# Editing a helical minibinder against Armatimonas YiiM

The target was the MOSC domain-containing protein YiiM from Armatimonas, possibly a single domain of it. Its binding site combined helical surfaces with a stretch of strand and neighboring loops.

Target sequence: MIRTIHVAATSWAPMESVTSARLLKDSGIAGDRETENITLIEAEVVDTEGFAPGESRRNITVTGVALNPLVGKRFRVGGVLCEGTELCQPCAKLEAHTQRPGLARRLVNQAGIRARVLEEGEIHVGDTITEETGE

Starting minibinder, 83 residues: DDDDENADAMEFIDRLQRRLRRLAFAAYRSGNRRYEREMEELMEEFLEVEVAFLRDPSLRGEARRRVNRIMRAARRVYRRYRR

This is the structural model for those sequences.
Amino acid sequence: MIRTIHVAATSWAPMESVTSARLLKDSGIAGDRETENITLIEAEVVDTEGFAPGESRRNITVTGVALNPLVGKRFRVGGVLCEGTELCQPCAKLEAHTQRPGLARRLVNQAGIRARVLEEGEIHVGDTITEETGE
Amino acid sequence: DDDDENADAMEFIDRLQRRLRRLAFAAYRSGNRRYEREMEELMEEFLEVEVAFLRDPSLRGEARRRVNRIMRAARRVYRRYRR
Repeated sequence: MIRTIHVAATSWAPMESVTSARLLKDSGIAGDRETENITLIEAEVVDTEGFAPGESRRNITVTGVALNPLVGKRFRVGGVLCEGTELCQPCAKLEAHTQRPGLARRLVNQAGIRARVLEEGEIHVGDTITEETGE
Repeated sequence: DDDDENADAMEFIDRLQRRLRRLAFAAYRSGNRRYEREMEELMEEFLEVEVAFLRDPSLRGEARRRVNRIMRAARRVYRRYRR
């Protein structure tokens, strides 16, 4: 389930919370600085590390789904078809600028995923994340 | 000046990190846990170097040397597990 959606118009601009967003085919999320993909992270990671809203700098924070197994697979974000493409790595700048010793080391290969958007559509906070069954 | 040199070092480190991410992802996709763990440890070391440099830019020279050493190690790990 989508807990939060965040976008940043430029690199290092503050992430802004939205309740709905448009995913753009072969691009990302409308209004975001990234134009080739979307990013997702487990809310459980956000909660364990004590990230403030948007501090992870991922677009979509999700609860109740493991994201790493979705790399290489198709899945739906609400009604929007996506494909997981790679793992995200933690940001050293976040650790360097905050009081979180060991943050980057703890999150190697555990900092969410990138996904390609295969169909244009809208998503909303509360939407489900479902793995596509083949095809 | 020092700000220019630090920006150059940061760009260099960022470029090397992108290469290391690709190597670490190849290890992840392999399903070989030993290979995955060796690349994870190198990524952990790389990020620690980056954090230290961001906190203390006077470490610029050491940071460059350490990330180069990590990249050499990562290439050796990659070659070892490639068939």

All structures and binding effects described here were computed, and none was measured.

In the starting model, binder helix 1 placed R21 against target Q89, F25 against V71 and E86, and Y28 against L87. Binder helix 2 covered the rest of the site. Its nonpolar M43, L47, V51 and L54 lay along a surface running from target V108 past P90 to A92 and A96, while its E44 and E48 formed salt bridges with target R105.

## Mutant 1: E44D/L54F

E44D/L54F was likely a major setback for predicted binding relative to the starting design. In helix 2, E44 had paired with target R105 and touched V108, while L54 had rested on target A92, K93 and A96. The mutant could not be placed reliably on the target. A shorter acid might have fallen short of R105, or a phenyl ring might have crowded the target helix, but the effects could not be separated. Neither edit was kept.

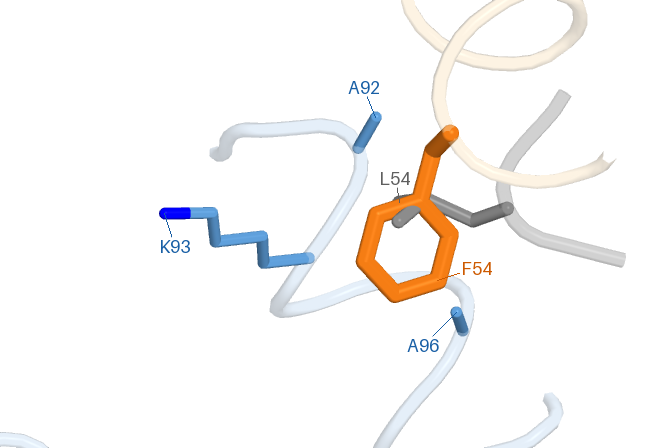
Binder edit L54F beside target A92, K93 and A96, with the old side chain in gray, the new one in orange and target residues in blue. Each close-up shows one of several predicted models, with close polar atoms joined by dashes; only those that persist from model to model count as bonds in the text.

## Mutant 2: E40K

The predicted effect of E40K on binding was favorable. This helix 2 glutamate had touched target V108 and hydrogen-bonded to N109. Lysine kept the V108 contact and gave up the hydrogen bond, so the contacts alone did not explain the gain. Reversing a charge may have eased repulsion along the binder's glutamate-rich helix. This mutant became the best design so far.

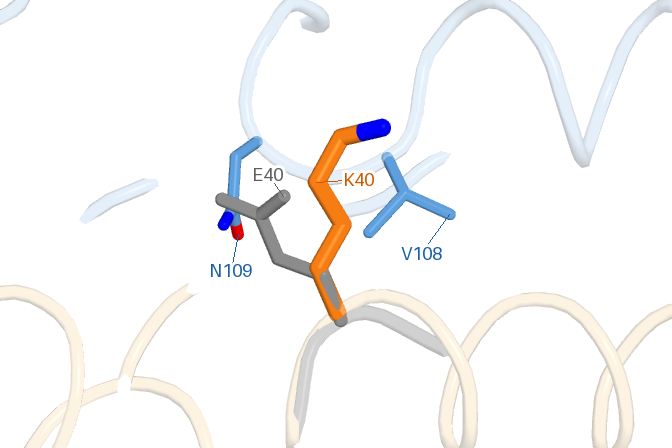
Binder edit E40K beside target V108 and N109.

## Mutant 3: L47R/E48L

Following L47R/E48L, the target was predicted to be bound far worse than by the best design so far. In the middle of helix 2, L47 had sat against target P90 and A104, and E48 had paired with target R105. No dependable bound arrangement emerged. The edits put a charge on a nonpolar patch and removed a salt-bridging acid, and either could have contributed. Both were dropped.

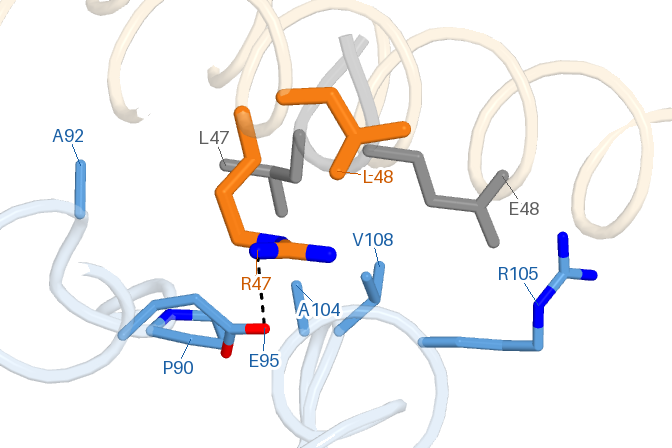
Binder edits L47R/E48L among target P90, A92, E95, A104, R105 and V108.

## Mutant 4: M43W/E50F

M43W/E50F was likely a large step backward in modelled binding. Along helix 2, M43 had lain against target Q89 and V108, and E50 against target A92. The mutant's position was too uncertain to assign new contacts. Rigid rings may have fitted poorly where flexible chains had been, though neither edit was tested alone. The pair was discarded.

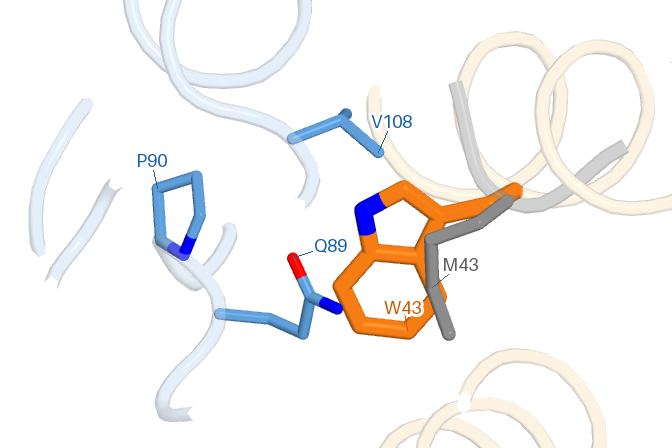
Binder edit M43W beside target Q89, P90 and V108.

## Mutant 5: E48Y

The computed effect of E48Y on binding was roughly neutral. The salt bridge from helix 2 to target R105 gave way to tyrosine packing against the same residue. Aromatic rings can associate favorably with arginine, which may have compensated for the lost charge pair. E48 was retained.

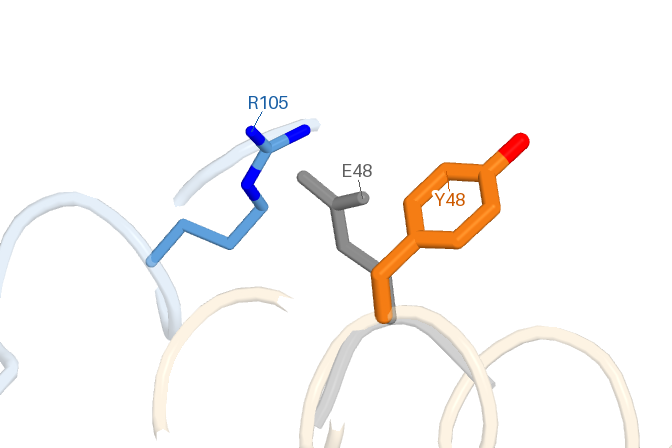
Binder edit E48Y beside target R105.

## Mutant 6: F25Y

Following F25Y, the target was expected to be held much more weakly than by the best design so far. At this helix 1 position, both rings touched target V71 and E86, so the contacts offered no explanation. The added hydroxyl may have been hard to accommodate at the tip of a rigid ring. The edit was not kept.

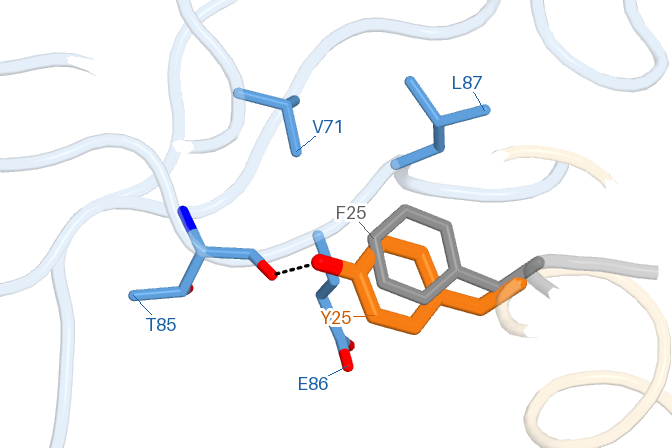
Binder edit F25Y near target V71, T85, E86 and L87.

## Mutant 7: Y28L

Y28L was likely a setback for predicted binding. Leucine still reached from helix 1 to target L87, as tyrosine had, but nearby binder F25 lost its contact with target E86. The larger aromatic side chain may have helped seat this part of the helix against the target strand. Y28 stayed.

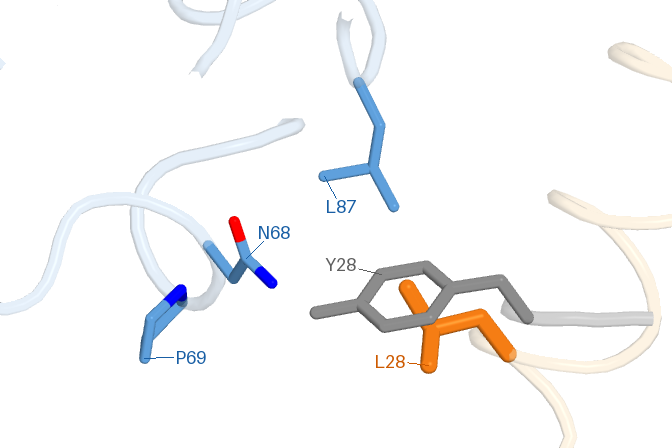
Binder edit Y28L near target N68, P69 and L87.

## Mutant 8: F25H/V51M

The modelled effect of F25H/V51M on binding was strongly detrimental. F25 in helix 1 had contacted target V71 and E86, while V51 in helix 2 had nestled against target A92, E95 and A96. The mutant gave no trustworthy complex. Histidine changed the ring's chemistry and methionine lengthened a compact side chain, so either region could have been disturbed. Neither edit went forward.

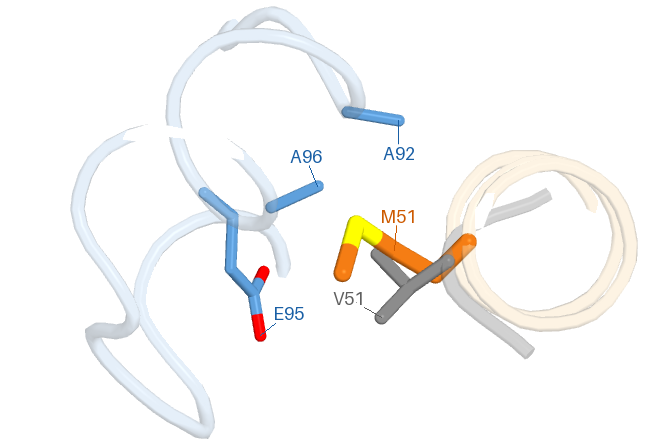
Binder edit V51M beside target A92, E95 and A96.

## Mutant 9: E44D/E48K

Following E44D/E48K, predicted binding was far poorer than for the best design so far. Both helix 2 glutamates had faced target R105, and with one shortened and the other reversed in charge, the binder could not be docked with confidence. Repulsion between lysine and R105 was a plausible cause. However, E44D had also been present in mutant 1 and could have contributed both times. The glutamates were retained.

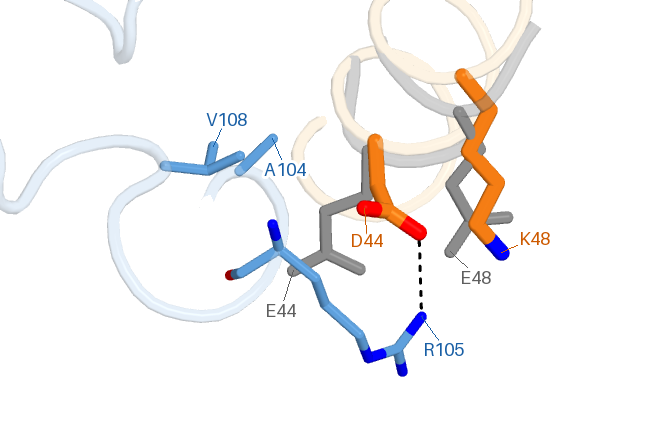
Binder edits E44D/E48K near target A104, R105 and V108.

## Mutant 10: L47V

L47V was likely a wash for predicted binding. The smaller helix 2 residue kept target A104 and traded P90 for V108. Binder K40 lost its own contact with V108, while binder E48 gained packing against target R105. Binder R21 formed a salt bridge with target E86 but also approached the like-charged target R114. These gains and losses may have cancelled, and L47 stayed.

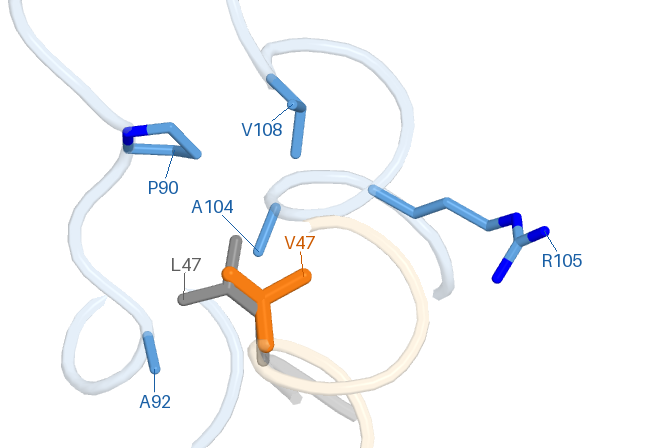
Binder edit L47V among target P90, A92, A104, R105 and V108.

## Mutant 11: E36L

The predicted effect of E36L on binding was about neutral. This helix 2 position only grazed target N109, whether it held glutamate or leucine. Its place at the rim of the interface probably explained why removing a charge mattered so little. The edit was not adopted.

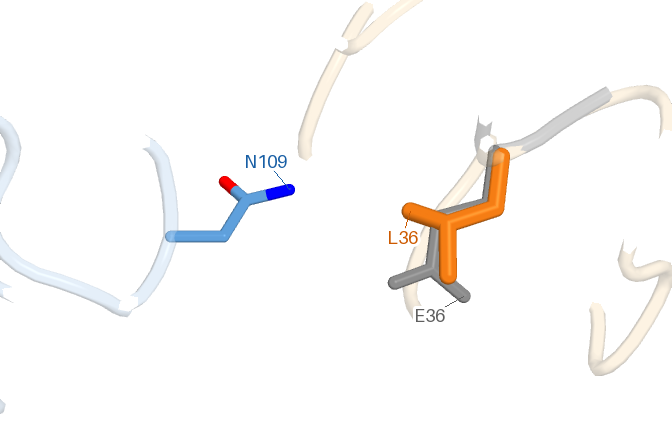
Binder edit E36L near target N109.

## Mutant 12: L47Q/E48S

Following L47Q/E48S, the target was predicted to be bound worse than by the best design so far. In helix 2, Q47 still touched target A104 but replaced packing on P90 with a hydrogen bond to its backbone. S48 hydrogen-bonded to target R105 in place of the salt bridge. Binder E44 gained a backbone hydrogen bond with R105, and binder K40 lost touch with target V108. The new bonds may not have repaid the lost packing, the lost charge pair and the cost of taking polar groups out of water. Both edits were dropped.

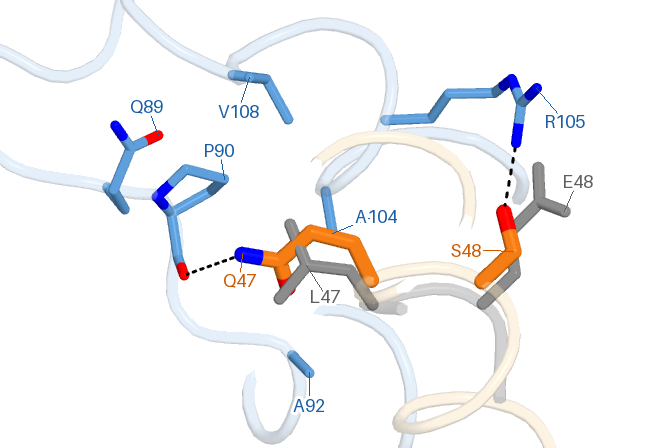
Binder edits L47Q/E48S among target Q89, P90, A92, A104, R105 and V108.

## Mutant 13: A24N/F25Q

A24N/F25Q was likely an improvement in predicted binding. In helix 1, A24 had made no consistent contact, whereas N24 hydrogen-bonded to target N109. Q25 stayed against target E86, left V71 and hydrogen-bonded to the backbone of L87. Binder Y28 picked up the V71 contact. The amides thus appeared to add polar interactions without leaving that nonpolar residue uncovered, although neither could be credited alone. Both joined E40K in the best design so far.

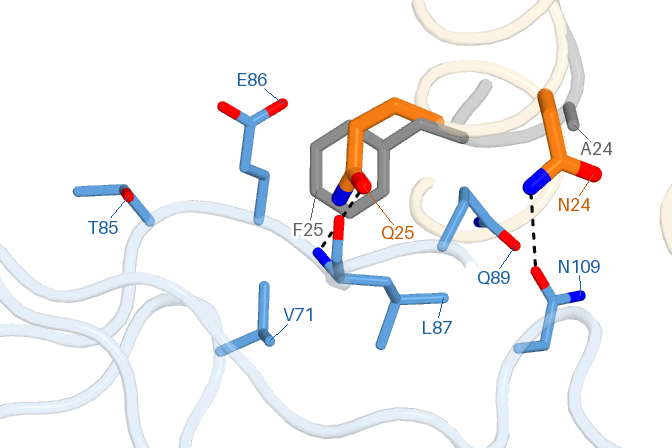
Binder edits A24N/F25Q among target V71, T85, E86, L87, Q89 and N109.

## Mutant 14: M43R/V51I

The computed effect of M43R/V51I on binding was severely detrimental. In helix 2, R43 kept target V108 but lost Q89, while I51 touched target A92, E95 and A96 as valine had. Binder L47 gained contact with A92, and binder R21 came close to the positively charged target R114. Lost packing, charge repulsion or extra bulk at position 51 could each have played a part. Neither edit was kept.

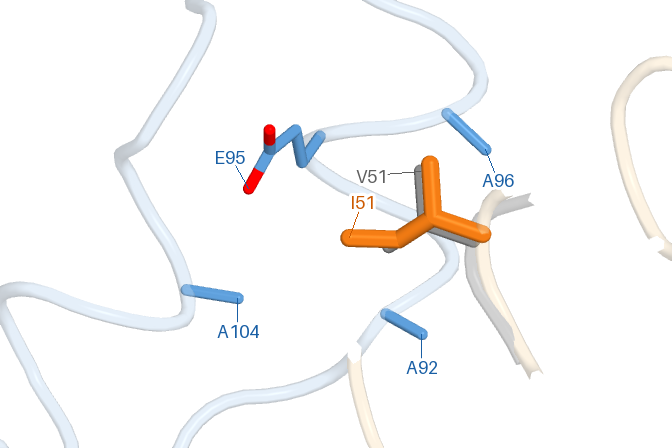
Binder edit V51I near target A92, E95, A96 and A104.

## Mutant 15: E44H/V51F

Following E44H/V51F, the target was expected to be bound much less well than by the best design so far. In helix 2, E44 had by then been resting on target R105 and V108 without its original salt bridge. H44 kept that packing and added a hydrogen bond to the R105 backbone. F51 retained target E95 and A96 but lost A92.

Nearby, binder L47 lost target P90, and binder R55 lost target A96. Elsewhere on the binder, M10 touched target K93, D14 formed a salt bridge with it, and R21 hydrogen-bonded to the target P90 backbone. This pattern suggested that the binder had shifted, perhaps to accommodate the phenyl ring, at a cost the new contacts did not offset. The pair was discarded.

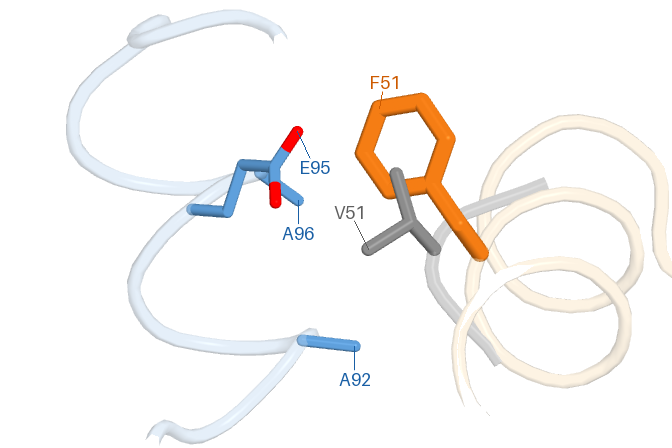
Binder edit V51F beside target A92, E95 and A96.

## Mutant 16: Y28F/R55L

Y28F/R55L was likely a wash in modelled binding. In helix 1, F28 preserved the contacts with target V71 and L87, and leaned on N68 where tyrosine had hydrogen-bonded to its backbone. In helix 2, L55 kept target A96 but lost the hydrogen bond to the E95 backbone, and binder V51 no longer touched A96. The remaining packing seemed sufficient without those hydrogen bonds. The edits were not adopted.

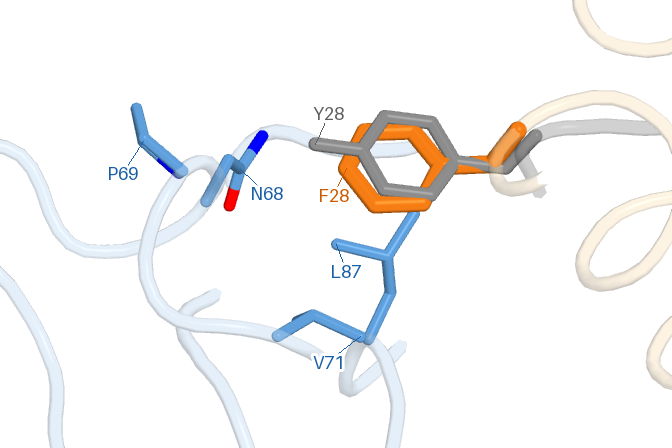
Binder edit Y28F near target N68, P69, V71 and L87.

## The final design and the target's preferences

The best design overall was mutant 13, carrying A24N/F25Q/E40K. It was predicted to bind far better than the starting design, and its interface was modelled with confidence.

Final sequence: DDDDENADAMEFIDRLQRRLRRLNQAAYRSGNRRYEREMKELMEEFLEVEVAFLRDPSLRGEARRRVNRIMRAARRVYRRYRR

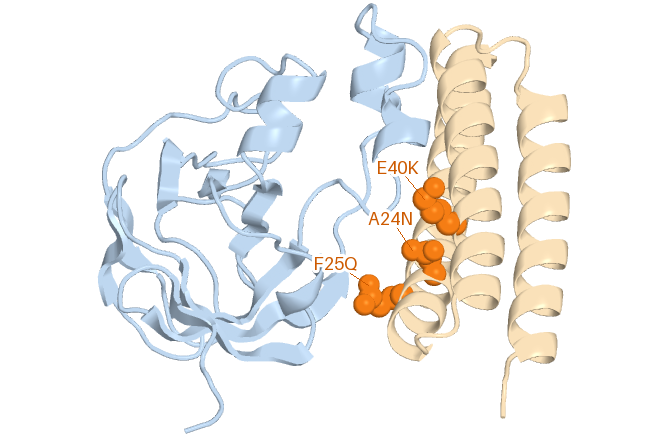
The whole final complex, with the target in pale blue, the binder in pale orange and the side chains changed by A24N/F25Q/E40K as orange spheres.

On binder helix 1, the predictions favored the amide pair N24 and Q25, which reached target N109 and the L87 backbone. They also favored an aromatic ring at position 28 against target V71 and L87. Tyrosine at 25 and leucine at 28 were each unfavorable on their own.

On helix 2, they favored lysine over glutamate at 40 and retained the moderately sized nonpolar residues M43, L47, V51 and L54 along target V108, P90, A104, A92 and A96. Valine was tolerated at 47. Target R105 was suited by binder E44 together with glutamate or tyrosine at 48.

The predictions argued against combinations that enlarged binder positions 43, 50, 51 or 54, shortened E44, put positive charge at 43, 47 or 48, or placed neutral polar residues at both 47 and 48. Those edits were made only in pairs, so the cost of each remained uncertain.